# Replacements in a nanobody against a mycobacteriophage gene 61 protein

The target was the gene 61 protein of a Mycobacterium phage: MRRVLITGSRVWKDRTTVWDALADELHRSPYGLVVVHGGARGADDIADRWAWGMRQEGFNVTPELHRADWEWHGKKAGVLRNIEMVRAGADVCLAFPLGRSVGTRHCMREAQKAGIPVINFGDKP

The starting nanobody, numbered sequentially along its chain, was: QLQLVESGGGLVQAGGSMRLSCAASRNSFPVYMGWHRQAPGKQRELVAKIQATKTEYADSVKGRFTISRDNTKNTVYLQMNSLKVEDTAVYYCAARLPFEDFLYWGQGTQVTVSS

All structures and binding effects described here came from computation, and none was measured.

## Design 1: serine 28 to threonine

Replacing serine 28 with threonine in CDR1, the nanobody's first binding loop, was predicted to make little difference. Threonine kept the hydroxyl group and added a methyl, but neither version could be placed reliably on the target. The starting nanobody remained the current lead.

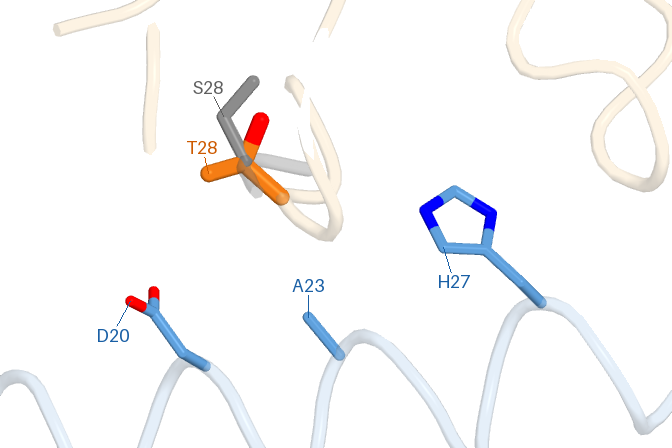
Serine 28 to threonine, with the old side chain in gray, the new one in orange, and target Asp20, Ala23 and His27 in blue. Each close-up shows one of several predicted models, with close polar atoms joined by dashes; the description keeps to bonds found in a majority of the models.

## Design 2: serine 28 to threonine and glutamine 51 to arginine

Serine 28 to threonine was paired with glutamine 51 to arginine in CDR2, and the design was expected to bind as poorly as the current lead. The added positive charge brought no dependable binding geometry, and neither replacement was kept.

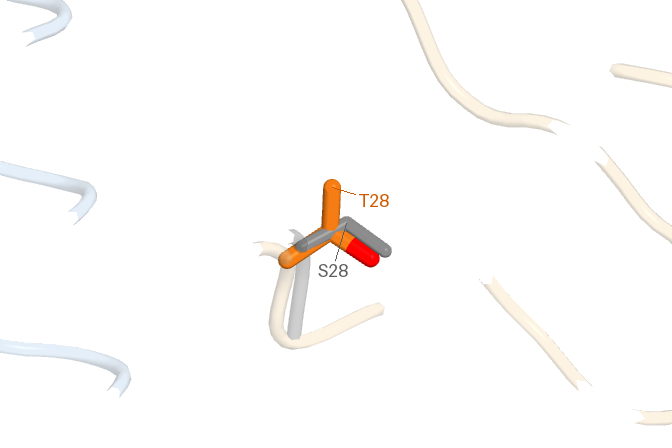
Serine 28 to threonine, with no target residue near enough to be drawn.

## Design 3: valine 31 to histidine and alanine 52 to lysine

Changing valine 31 to histidine in CDR1 and alanine 52 to lysine in CDR2 left the prediction equally poor. Small nonpolar side chains gave way to larger polar ones, but the nanobody's position stayed uncertain and the current lead stood.

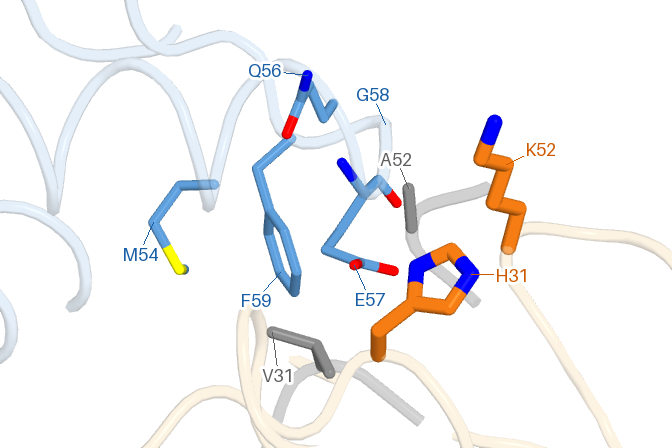
Valine 31 to histidine and alanine 52 to lysine, with target Met54, Gln56, Glu57, Gly58 and Phe59.

## Design 4: valine 31 to phenylalanine and phenylalanine 99 to glutamate

Valine 31 to phenylalanine in CDR1, with phenylalanine 99 to glutamate in CDR3, brought no predicted benefit. One loop gained an aromatic ring while the other traded its ring for a negative charge. No trustworthy contacts emerged, and both replacements were dropped.

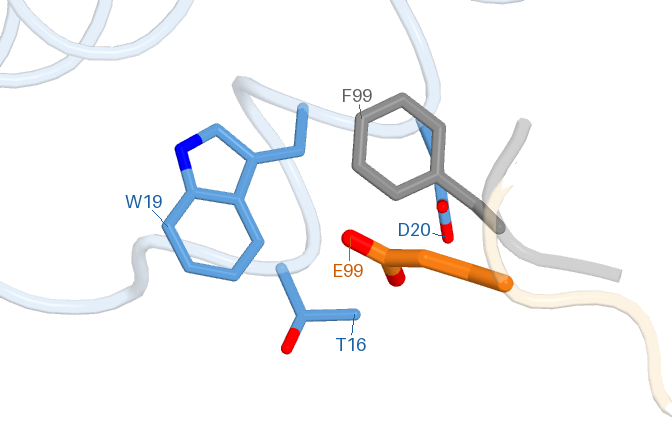
Phenylalanine 99 to glutamate, with the old binder laid onto the new pose beside target Thr16, Trp19 and Asp20.

## Design 5: arginine 26 to glutamine and phenylalanine 29 to arginine

With arginine 26 changed to glutamine and phenylalanine 29 to arginine, predicted binding was as poor as before. The pair shifted a positive charge along CDR1 and removed a hydrophobic ring without settling the nanobody on the target. The current lead was unchanged.

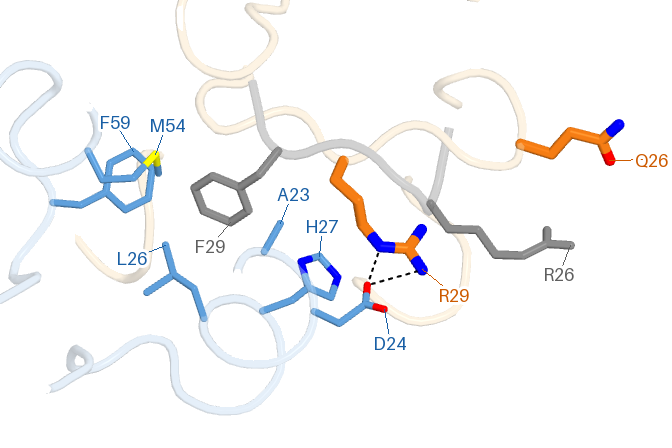
Arginine 26 to glutamine and phenylalanine 29 to arginine, with target Ala23, Asp24, Leu26, His27, Met54 and Phe59.

## Design 6: alanine 52 to glycine

The single CDR2 replacement of alanine 52 with glycine was predicted to be neither helpful nor harmful. Glycine generally allows the backbone more freedom, but the complex remained ill defined, and alanine was retained.

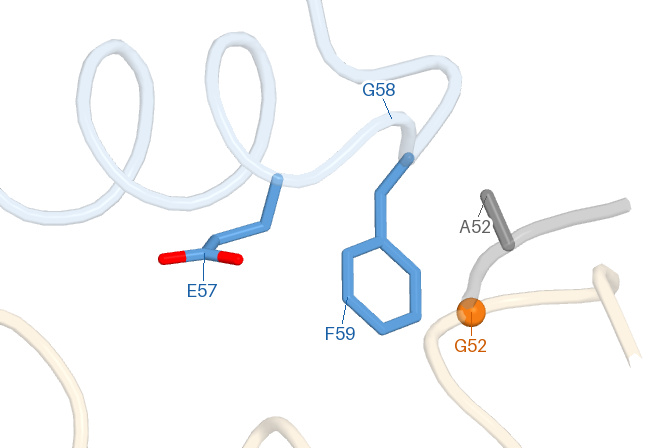
Alanine 52 to glycine, with target Glu57, Gly58 and Phe59.

## Design 7: glutamine 51 to arginine and arginine 96 to asparagine

Glutamine 51 to arginine and arginine 96 to asparagine gave a design expected to be no stronger a binder than the current lead. In effect, a positive charge moved from CDR3 to CDR2. There was still no reliable interface to interpret, and the pair was set aside.

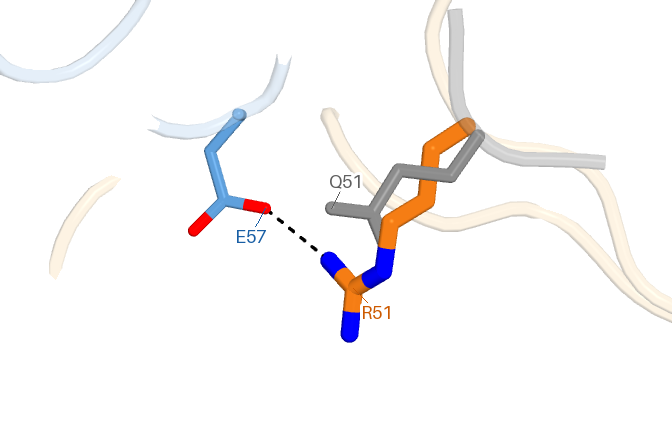
Glutamine 51 to arginine, with target Glu57.

## Design 8: glutamine 51 to serine and arginine 96 to lysine

At the same positions, glutamine 51 to serine and arginine 96 to lysine left computed binding just as poor. These milder replacements kept one side chain polar and the other positive. The nanobody again lacked a clear placement, so the starting sequence continued as the current lead.

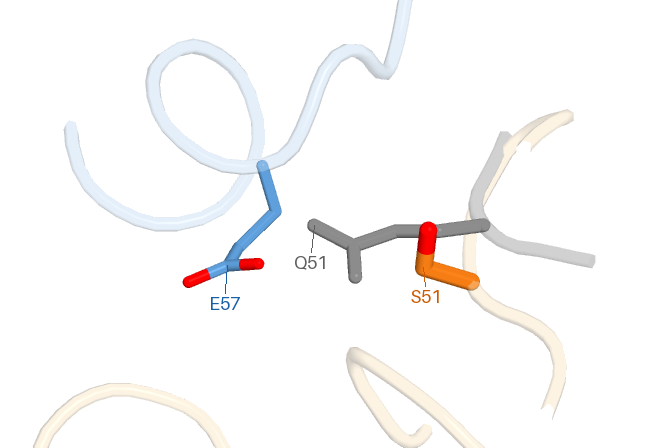
Glutamine 51 to serine, with target Glu57.

## Design 9: phenylalanine 29 to glutamine and valine 31 to methionine

In CDR1, phenylalanine 29 to glutamine and valine 31 to methionine were predicted to offer no advantage. An amide replaced a ring and a flexible side chain replaced a branched one, yet no convincing complex formed in the model. Neither was carried forward.

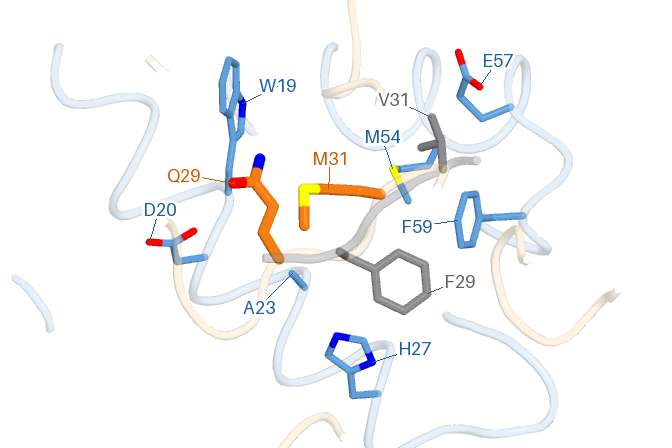
Phenylalanine 29 to glutamine and valine 31 to methionine, with target Trp19, Asp20, Ala23, His27, Met54, Glu57 and Phe59.

## Design 10: glutamine 51 to alanine and proline 98 to valine

When glutamine 51 was changed to alanine in CDR2 and proline 98 to valine in CDR3, the modelled interface improved greatly. The nanobody now took up a defined position, with its Val98 resting against target Gly53 and Met54. Its Ala51 made no consistent contact with the target.

A helical glycine, having no side chain, leaves room for a compact hydrophobic group such as valine. Removing proline may also have freed CDR3 to adopt a more suitable shape. The contacts thus pointed toward position 98, although this design alone could not separate the replacements. Both were carried forward in the new current lead.

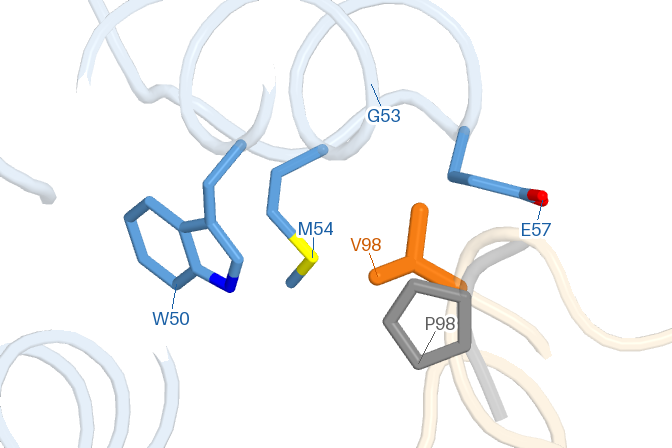
Proline 98 to valine, with target Trp50, Gly53, Met54 and Glu57.

## Design 11: serine 28 to leucine and arginine 96 to tyrosine

Serine 28 to leucine in CDR1, combined with arginine 96 to tyrosine in CDR3, was predicted to be very harmful. In the current lead, Ser28 made a backbone hydrogen bond to target His27, and Arg96 formed a salt bridge with target Glu57. After the replacements, the nanobody could no longer be positioned reliably.

Tyrosine lacks the positive charge that complements glutamate, so loss of the salt bridge was a plausible cause. The bulkier leucine might also have disturbed CDR1, and the blame could not be assigned to either alone. Both were rejected.

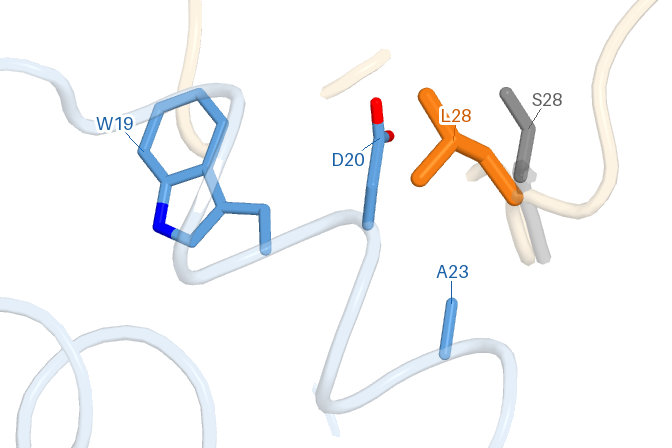
Serine 28 to leucine, with target Trp19, Asp20 and Ala23.

## Design 12: serine 28 to threonine and valine 98 to leucine

Together, serine 28 to threonine and valine 98 to leucine were predicted to be harmless, with no clear gain. Nanobody Thr28 preserved the backbone hydrogen bond to target His27. The longer Leu98 still lay against target Gly53 and Met54 and also reached Trp50.

Elsewhere, nanobody Asn27 gained packing and a hydrogen bond with target Asp24, while nanobody Phe99 lost touch with target Trp50. The gains and the loss may have offset each other, and the current lead stayed in place.

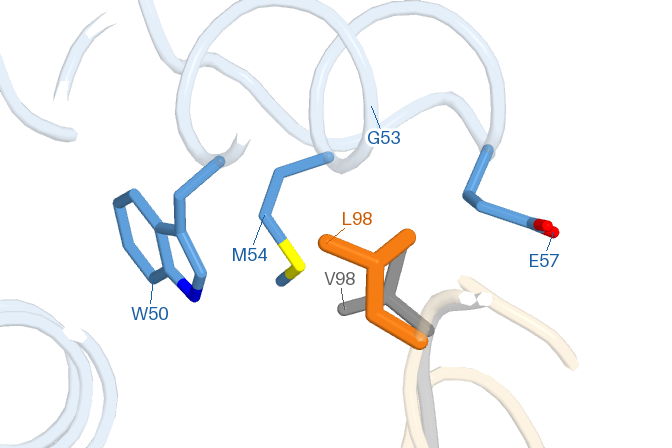
Valine 98 to leucine, with target Trp50, Gly53, Met54 and Glu57.

## Design 13: serine 28 to threonine and alanine 51 to glutamine

Changing serine 28 to threonine and alanine 51 to glutamine gave what was expected to be a slightly stronger binder, which became the current lead. Thr28 held the same backbone hydrogen bond to target His27 as serine had. Unlike alanine, Gln51 reached target Glu57 and hydrogen bonded to both its side chain and its backbone. Those bonds were a plausible source of the gain, though a contribution from threonine could not be excluded.

With its original glutamine restored, this nanobody differed from design 1 only by valine in place of proline at position 98. That comparison singled out proline 98 to valine as the replacement that established the modelled interface.

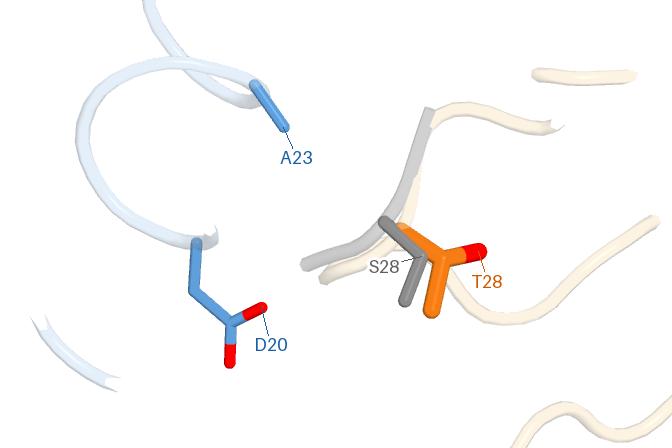
Serine 28 to threonine, with target Asp20 and Ala23.

## Design 14: glutamine 51 to histidine

Glutamine 51 to histidine, made alone in CDR2, was predicted to be slightly helpful. His51 kept a hydrogen bond to target Glu57, as suited a ring able to donate one to a carboxylate, but gave up the bond to that residue's backbone.

In CDR1, nanobody Arg26 gained a salt bridge with target Asp24 and a backbone hydrogen bond to target His27, while also approaching the like charge of target Arg28. The contacts at position 51 did not explain the benefit, which may have come from a small adjustment across the interface. This design became the current lead.

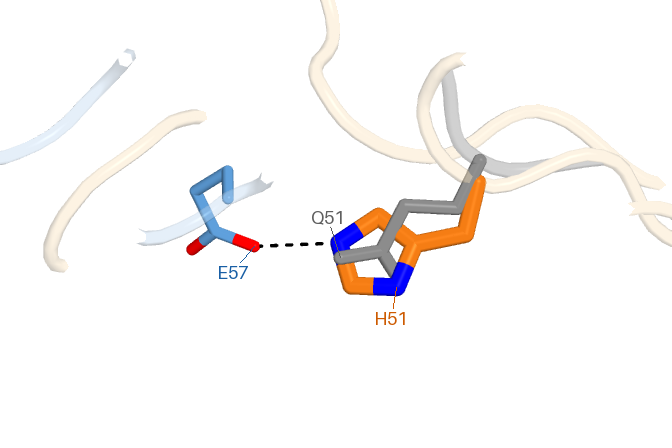
Glutamine 51 to histidine, with target Glu57.

## Design 15: valine 98 to leucine

On its own, valine 98 to leucine in CDR3 left predicted binding about the same. Leucine again added target Trp50 to the packing against Gly53 and Met54, and nanobody framework residue Asn71 came to rest on target Pro30.

Nanobody Arg26, however, lost its salt bridge with target Asp24 and its backbone hydrogen bond to His27, although it also moved clear of target Arg28. The larger side chain seemed to fit while exchanging some interactions for others. Valine was retained.

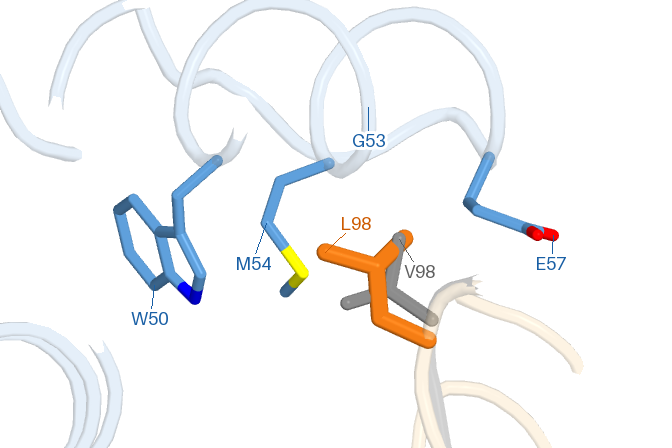
Valine 98 to leucine, with target Trp50, Gly53, Met54 and Glu57.

## Design 16: arginine 26 to asparagine and asparagine 27 to tyrosine

With arginine 26 changed to asparagine and asparagine 27 to tyrosine in CDR1, the modelled interface deteriorated. Arg26 had paired with target Asp24 and both packed and hydrogen bonded with target His27, whereas the shorter, neutral Asn26 found no lasting partner. Asn27 had packed and hydrogen bonded with target Asp20, which Tyr27 only grazed.

Neighboring contacts changed too. Nanobody Thr28 exchanged its backbone bond to target His27 for packing on Trp19 and a hydrogen bond to Asp20. Nanobody Phe29 lost contact with target Ala23 and Leu26, while framework Asn71 settled against target His27. The pair appeared to have shifted CDR1 into a poorer fit, though their separate effects were unknown. Neither was kept.

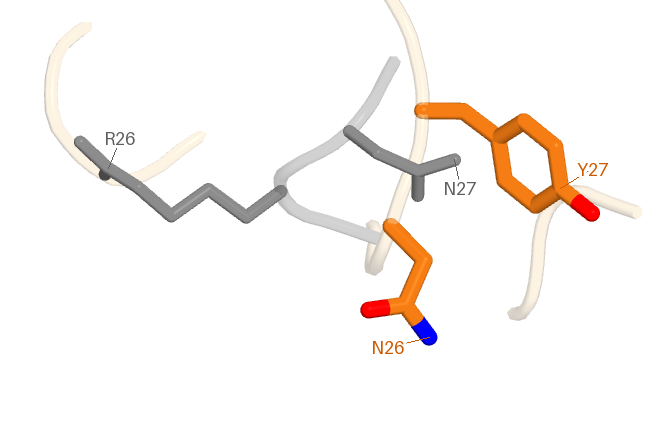
Arginine 26 to asparagine and asparagine 27 to tyrosine, with the old binder laid onto the new pose and no target residue near enough to be drawn.

## The resulting nanobody

Design 14 was the best overall, carrying serine 28 to threonine, glutamine 51 to histidine and proline 98 to valine. It was expected to be a far stronger binder than the starting nanobody, although its interface was predicted with only moderate confidence.

Its sequence was: QLQLVESGGGLVQAGGSMRLSCAASRNTFPVYMGWHRQAPGKQRELVAKIHATKTEYADSVKGRFTISRDNTKNTVYLQMNSLKVEDTAVYYCAARLVFEDFLYWGQGTQVTVSS

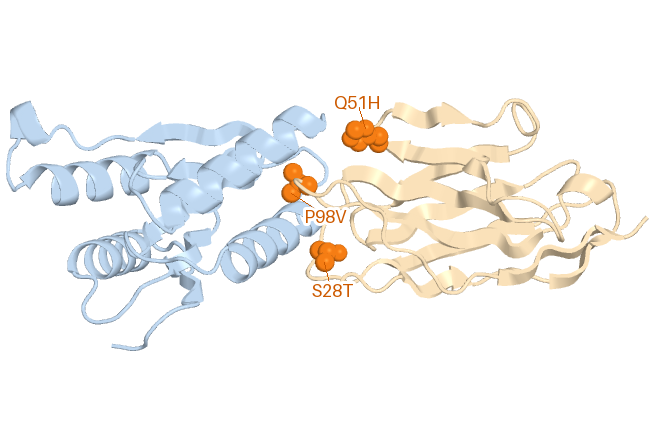
The whole final complex, with the target in pale blue, the nanobody in pale orange and the side chains that differ from the start as orange spheres.

## What this target wants from a binder

The predictions favored hydrophobic packing across two target helices and an adjoining loop. Nanobody position 98 made the clearest difference, with valine or leucine serving about equally over target Gly53 and Met54. Beside it, Phe99 covered target Trp19, Trp50 and Gly53. Nanobody Phe29 spanned target Ala23, Leu26, His27, Met54 and Phe59, while Val31 and Ala52 also met target Phe59. Support for these neighbors came from contacts alone, since they were never replaced once the interface was defined.

Around that core, the predictions favored positive charges and hydrogen bond donors facing the target's acidic residues. Nanobody Arg96 and His51 engaged target Glu57, with glutamine nearly as good at position 51. Nanobody Arg26 paired with target Asp24, and Asn27 with target Asp20. Either serine or threonine at position 28 maintained the backbone bond to target His27, which framework Asn71 and Asn74 also touched.

The predictions argued against proline at position 98. They also disfavored both paired replacements that removed a salt-bridging arginine, at position 26 or 96, while putting a bulky side chain in place of a small polar one in CDR1.